Nanobody variants against zebrafish TBCC domain-containing protein 1

A loop tryptophan, touched by both the framework and CDR3 of the starting nanobody, marks the binding site on TBCC domain-containing protein 1 (tbccd1) from Danio rerio. All structures and outcomes here are computed predictions, with no affinity measured.

Target sequence: PPGSRLVLMSQVCKQTLAKDSEKLNDVNIKLHRCSEAFIYLLSPLWSVTLDKCRNSTLVLGPVRTSVHIQSCENVRVVCVAGRLTIGGSFNCTIHSLTPTRPLLLPGNASLTLGPFHTQYPTLEDHMASAGLAVVPNLWNQPLLFGV

Starting nanobody: QVQLQESGGGLVQPGSSLRLSCAASGFTFSKDWMHWVRQAPGKGPEWVSSISGSGSITTYADSVKGRFSISRDNPSKTLYLQMNSLRPEDSAVYYCARTYDIQMHGSKYKVTFDYRGQGTQVTVSS

The two are predicted to dock like this:
Amino acid sequence: PPGSRLVLMSQVCKQTLAKDSEKLNDVNIKLHRCSEAFIYLLSPLWSVTLDKCRNSTLVLGPVRTSVHIQSCENVRVVCVAGRLTIGGSFNCTIHSLTPTRPLLLPGNASLTLGPFHTQYPTLEDHMASAGLAVVPNLWNQPLLFGV
Amino acid sequence: QVQLQESGGGLVQPGSSLRLSCAASGFTFSKDWMHWVRQAPGKGPEWVSSISGSGSITTYADSVKGRFSISRDNPSKTLYLQMNSLRPEDSAVYYCARTYDIQMHGSKYKVTFDYRGQGTQVTVSS
């Protein structure tokens, strides 16, 4: 069933990792301690957590539920997501399309937010699969919690 | 050097339409996302819409979705904003930009974008 599986990608370092397999459809992704990496996960995903990643670039297919970015440094994330939460992160850039207000938790410094700015051939189909076609983009209306 | 020149604004009645243009030079126009940003008197800059380099992906602020349409003509290096069903709250100076980012430090933030022209005034008067 959708959202029932977890794929852990730990310590992906100094490489480019690109996956667009249907096996990633509707899975939960956790990226842990990745560094100096370019990671492309170009499938419709259920959720994504980035934890303790540094000096990396993440390009995600549309995420049905949430993208959570925590304890990251010098990371660039490009995503379409139902919800976006960022905490404890330094010098990160997030370009997003999200119909809910990005939630900024304590511990962030030097965050840059921008509108979603990438494409790939199947993006629109993946957005439809994730229920994120034809939604407003609230990337520029962050909600600050506990800060 | 990058140059952006906006035109097409004017004074119109509520419910009217206007089409804004932005002539671009000094960069590879077709590879860059482009943005429309507006600024009303006494308010900070407000992001309006974005379009991908190819034109295949468009996004809109909630306040204008369904009424505004962004497009581009890459051969002529021109960005457009078709504004339908205009309202008094749409009154602003409209700018096109290559960048529009928010830089956050705690609860305070600063809007950053690359303005290259004087913008074009849209006034919707009741």

Numbering is sequential along each chain, not by an antibody scheme. The target's tryptophan, W139, meets binder W47, Y100 and I102. In CDR3, I102 and M104 form backbone hydrogen bonds with the target strand spanning S110 to L113. W33 of CDR1 lies against target F116, H117 and T118, and CDR2 sits by target Q119. Each trial is compared with the baseline, the best design so far.

Trial 1 makes I57->Y/I102->Q, and the verdict is reduced predicted binding. In the baseline, I57 of CDR2 rests against target Q119 and L123, while I102 contacts target W139 and N140. The variant has no reliable pose. A bulkier ring at 57 or a polar amide beside the tryptophan could be responsible.

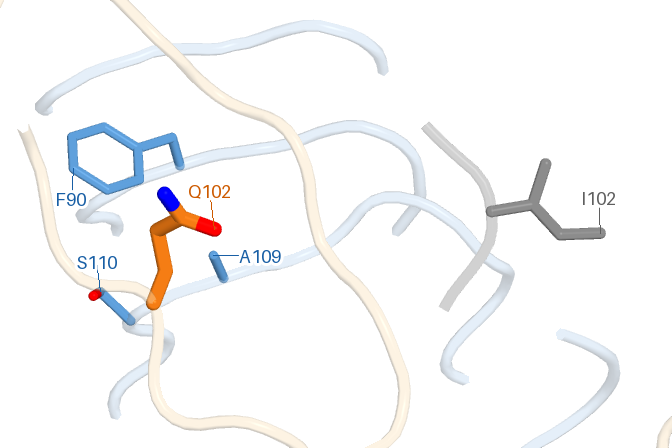
Binder I102->Q, with the old binder overlaid on the new pose, the old side chain gray, the new one orange and target F90, A109 and S110 blue. Throughout, dashed lines are the polar contacts of just the one model drawn; only those that persist from model to model count as bonds in the text.

Trial 2, D101->I/I102->V, is computed to bind more weakly. Binder D101 originally touches target T112, and I102 reaches target W139, but the variant cannot be placed with confidence. Removing the charge at 101 or shortening the hydrophobic side chain at 102 may loosen CDR3. The starting design remains the baseline.

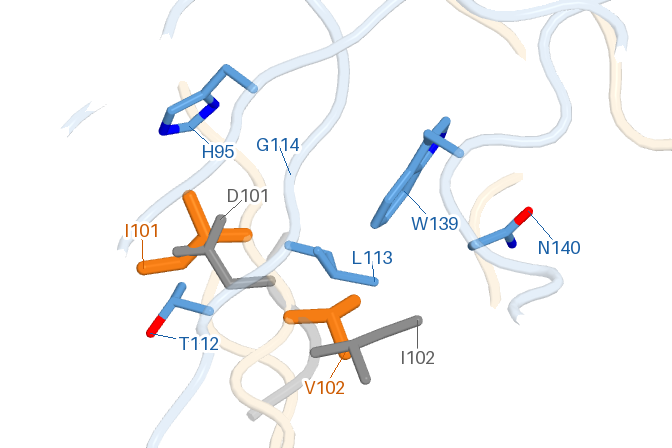
Binder D101->I/I102->V with target H95, T112, L113, G114, W139 and N140.

Trial 3 puts D101->E/M104->F in the binder, which is predicted to bind better than the baseline. E101 keeps the contact with target T112 and now touches and hydrogen-bonds to target H95, plausibly because glutamate carries its carboxylate farther. F104 retains the backbone bonds to target S110 and L111 and sets its ring against the nonpolar L113 and P142, though it lacks methionine's contact with target L104. Binder S52 and S56 lose their hydrogen bonds to target Q119. Neither mutation can be credited alone, and both are carried forward.

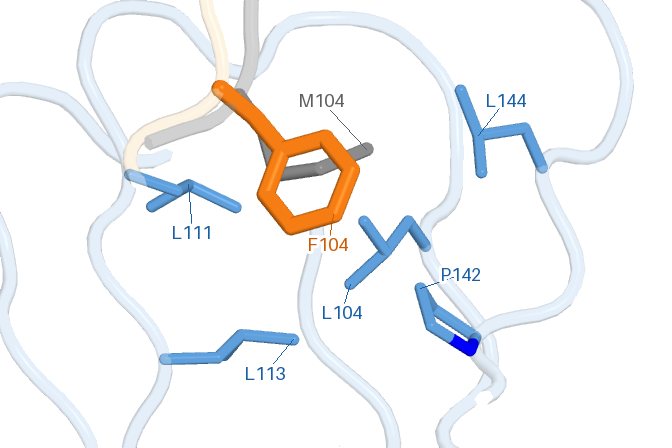
Binder M104->F with target L104, L111, L113, P142 and L144.

Trial 4 swaps in Q103->N, and the nanobody ends up a much weaker predicted binder. Q103 in CDR3 only grazes target L111 and T112, yet shortening it leaves no dependable pose. Such light contacts do not explain so large a loss.

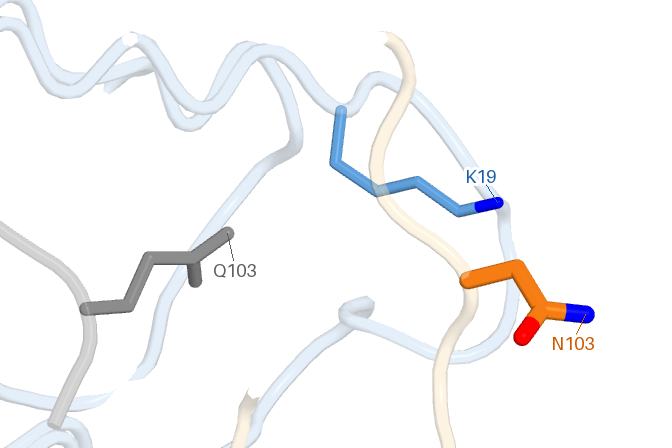
Binder Q103->N with target K19, the old binder overlaid on the new pose.

Trial 5 models E101->D/F104->T on the target: a probable large impairment. The baseline has E101 bonded to target H95 and F104 against target L113 and P142, whereas the variant's placement is uncertain. Aspartate may fall short of the histidine, and a small, polar threonine would cover less of the hydrophobic patch.

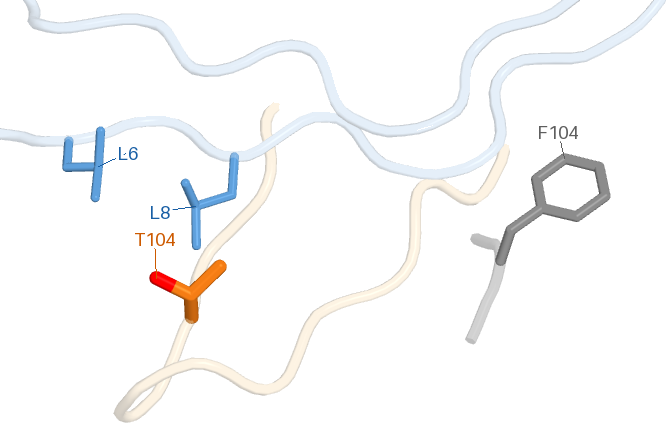
Binder F104->T with target L6 and L8, the old binder overlaid on the new pose.

In trial 6, the verdict on T59->V/E101->D is sharply reduced predicted binding. T59 of CDR2 lies against target L97 and N137, and valine replaces its hydroxyl with a methyl group. That may suit the polar asparagine less well, but the acid facing target H95 is also shortened, and no trustworthy pose is available to interpret.

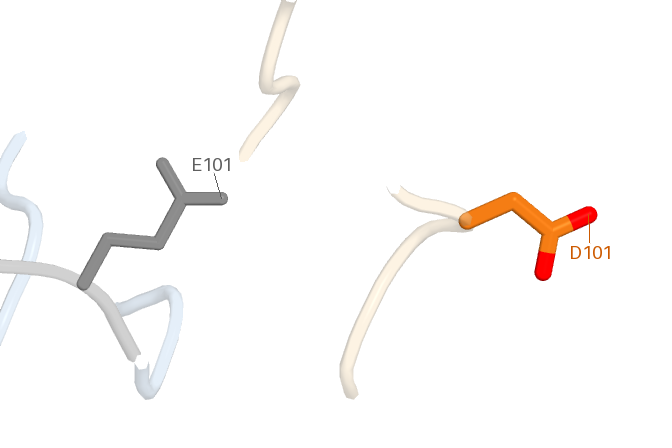
Binder E101->D, the old binder overlaid on the new pose, with no target residue near enough to draw.

Trial 7, S50->A/E101->D, yields much weaker computed binding. S50 of CDR2 only brushes target P115 in the baseline, and the variant has no convincing placement. Trials 5 to 7 share E101->D, which suggests that reaching target H95 matters, although each includes another mutation. The baseline keeps E101 and F104.

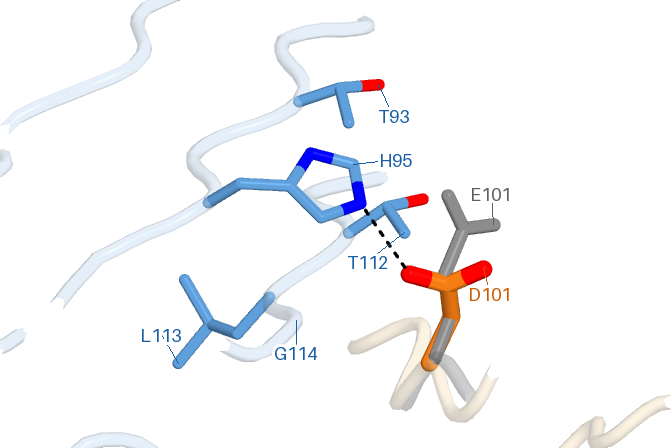
Binder E101->D with target T93, H95, T112, L113 and G114.

With Q103->T in trial 8, the design is expected to be a better binder than the baseline. Where glutamine scarcely met the strand, threonine sits against target S110 and hydrogen-bonds to target T112. Binder F104 also gains contact with target L104. Threonine's branched side chain favors an extended backbone and holds a hydroxyl close to it, which probably suits pairing with this strand. T103 joins the baseline.

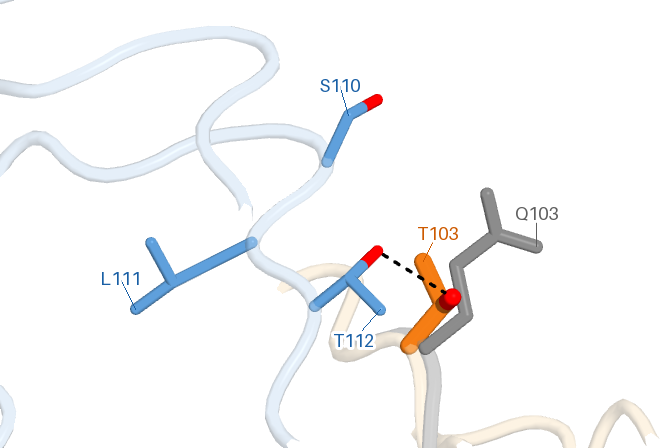
Binder Q103->T with target S110, L111 and T112.

Trial 9 swaps in G106->D, and the binder comes out weaker in the prediction. G106 of CDR3 lightly touches target L144, while aspartate finds no lasting partner. Binder D62 gains a hydrogen bond to target Q141, but T103 and H105 lose their packing against target S110, and F104 loses target L104. Glycine's small size or flexibility may help the loop seat itself, and it is retained.

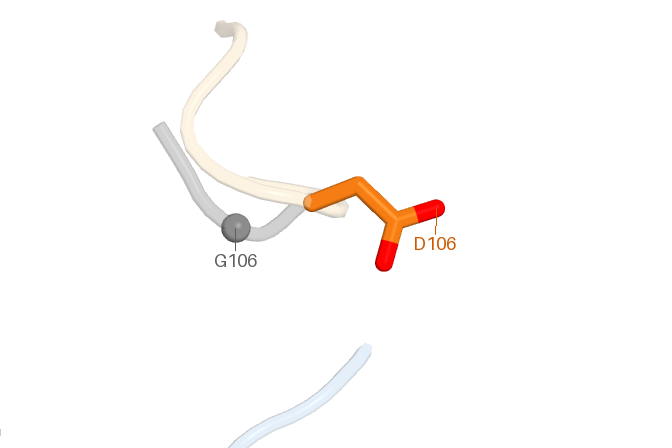
Binder G106->D, with no target residue near enough to draw.

Trial 10 models S56->G on the target: a probable slight improvement. In the current baseline, this CDR2 serine hydrogen-bonds to target E124, which glycine merely skims. Losing a bond does not explain a gain, though glycine might ease the CDR2 turn. G56 is carried forward.

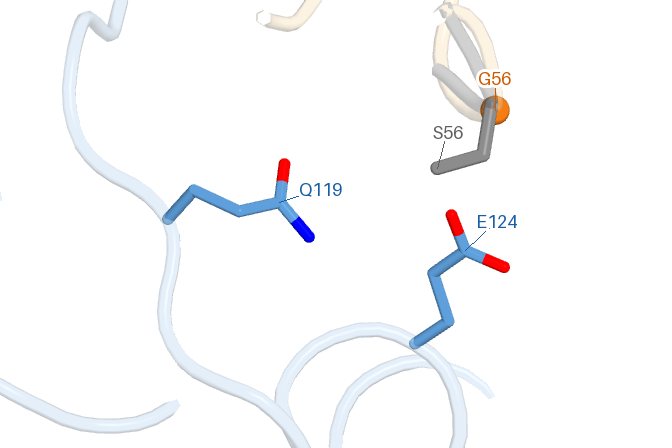
Binder S56->G with target Q119 and E124.

In trial 11, the verdict on Y100->F is greatly reduced predicted binding. Binder Y100 leans on target W139, and removing only its hydroxyl leaves the pose uncertain. That hydroxyl has no hydrogen bond to the target in the baseline, so the contacts leave the result unexplained.

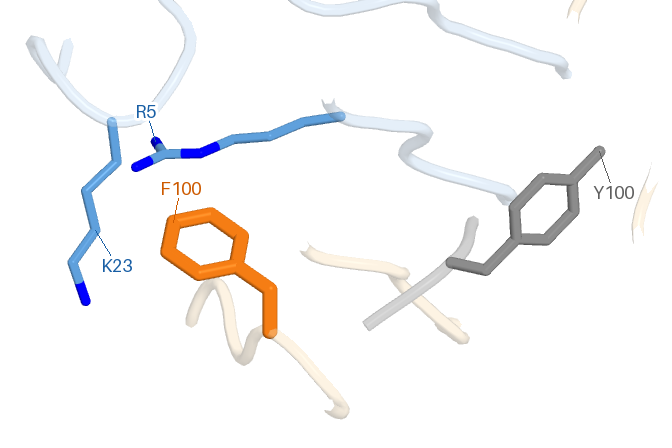
Binder Y100->F with target R5 and K23, the old binder overlaid on the new pose.

For Y100->V in trial 12, computed binding is far weaker. Valine still touches target W139, but binder W33 gives up its packing against target F116, H117 and T118, instead touching P115 and hydrogen-bonding to the F116 backbone. The backbone of binder Y60 gains a bond to target Q141. Taken with trial 11, this suggests that neither a ring nor hydrophobic contact suffices, and that the whole tyrosine helps position the binding loops. Y100 stays.

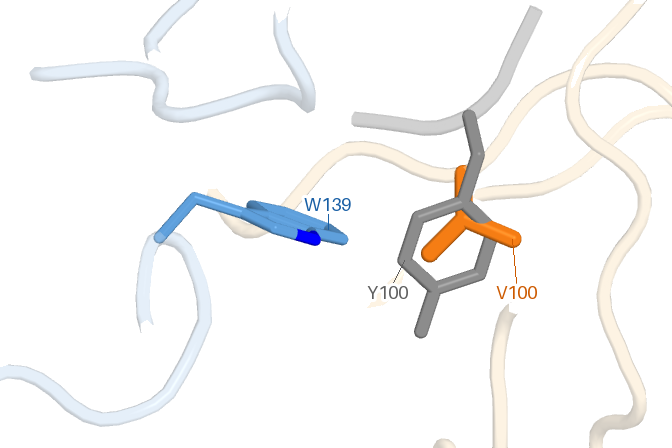
Binder Y100->V with target W139.

Trial 13 swaps in G56->W, and the design ends up a far weaker predicted binder. Glycine's glancing contact with target E124 gives way to an unreliable pose. Since serine and glycine both fit here, an indole may be too large for the space beside the target helix. The baseline is unchanged.

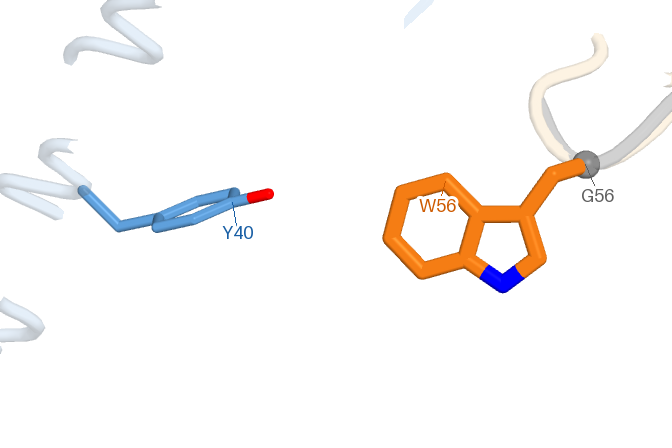
Binder G56->W with target Y40, the old binder overlaid on the new pose.

Trial 14 models W33->N/I57->F on the target: a probable severe impairment. W33 covers target F116, H117 and T118 and bonds to the T118 backbone, whereas N33 makes no consistent contact. The pose shifts, and position 57 leaves target L123 and E124 for V134, V135 and P136. Binder W47 trades target W139 for Q141, T59 trades target L97 for L138, H35 loses target P115, and Y100 gains a hydrogen bond to target N140. Losing the broad indole may release the binder from its site, although the larger residue at 57 could also displace it. Neither mutation is kept.

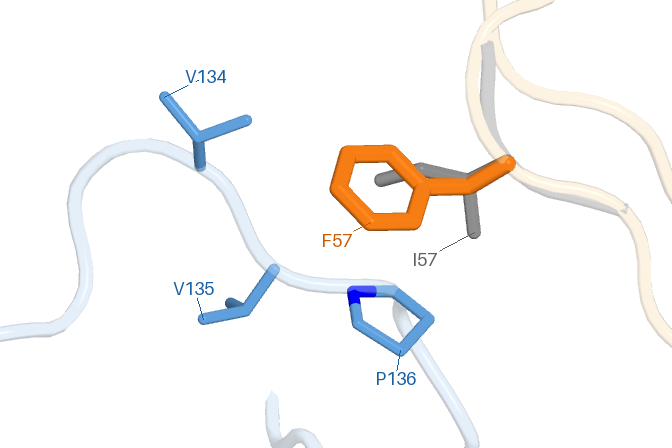
Binder I57->F with target V134, V135 and P136, the old binder overlaid on the new pose.

The best design overall is that of trial 10, carrying S56->G/D101->E/Q103->T/M104->F. It is predicted to bind far better than the start, with moderate confidence in the modelled interface.

Final nanobody: QVQLQESGGGLVQPGSSLRLSCAASGFTFSKDWMHWVRQAPGKGPEWVSSISGSGGITTYADSVKGRFSISRDNPSKTLYLQMNSLRPEDSAVYYCARTYEITFHGSKYKVTFDYRGQGTQVTVSS

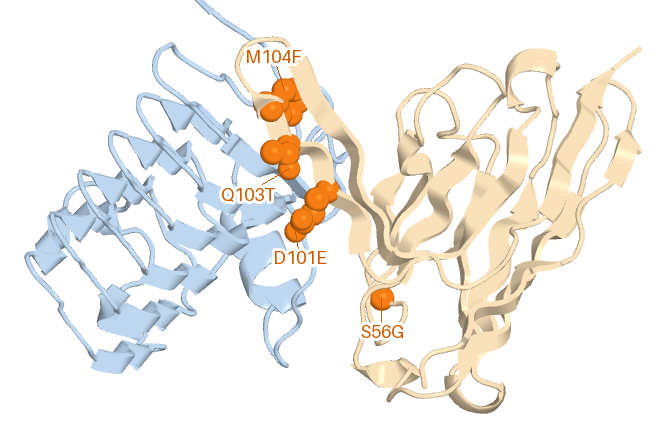
The final complex, with the target pale blue, the binder pale orange and the side chains that differ from the start as orange spheres.

The predictions favor a CDR3 that pairs its backbone with the target strand from S110 to L113 and matches the chemistry along it. That means an acid at binder position 101 long enough to reach target H95, isoleucine at 102 against target W139, threonine at 103 to bond with target T112, and a large hydrophobe such as phenylalanine at 104 against target L104, L113 and P142. Around this core, they favor keeping binder Y100 and W47 on target W139, W33 on the target's F116 to T118 loop, I57 on the helix at target L123 and E124, and T59 by target L97. Glycine is preferred to aspartate at binder position 106 and, slightly, to serine at 56.

On the evidence of single mutations, the predictions disfavor phenylalanine or valine at 100, asparagine at 103 and tryptophan at 56. Paired mutations argue, less directly, against shortening or removing the acid at 101, a smaller or polar residue at 102, small polar residues at 33 or 104, and aromatic rings at 57.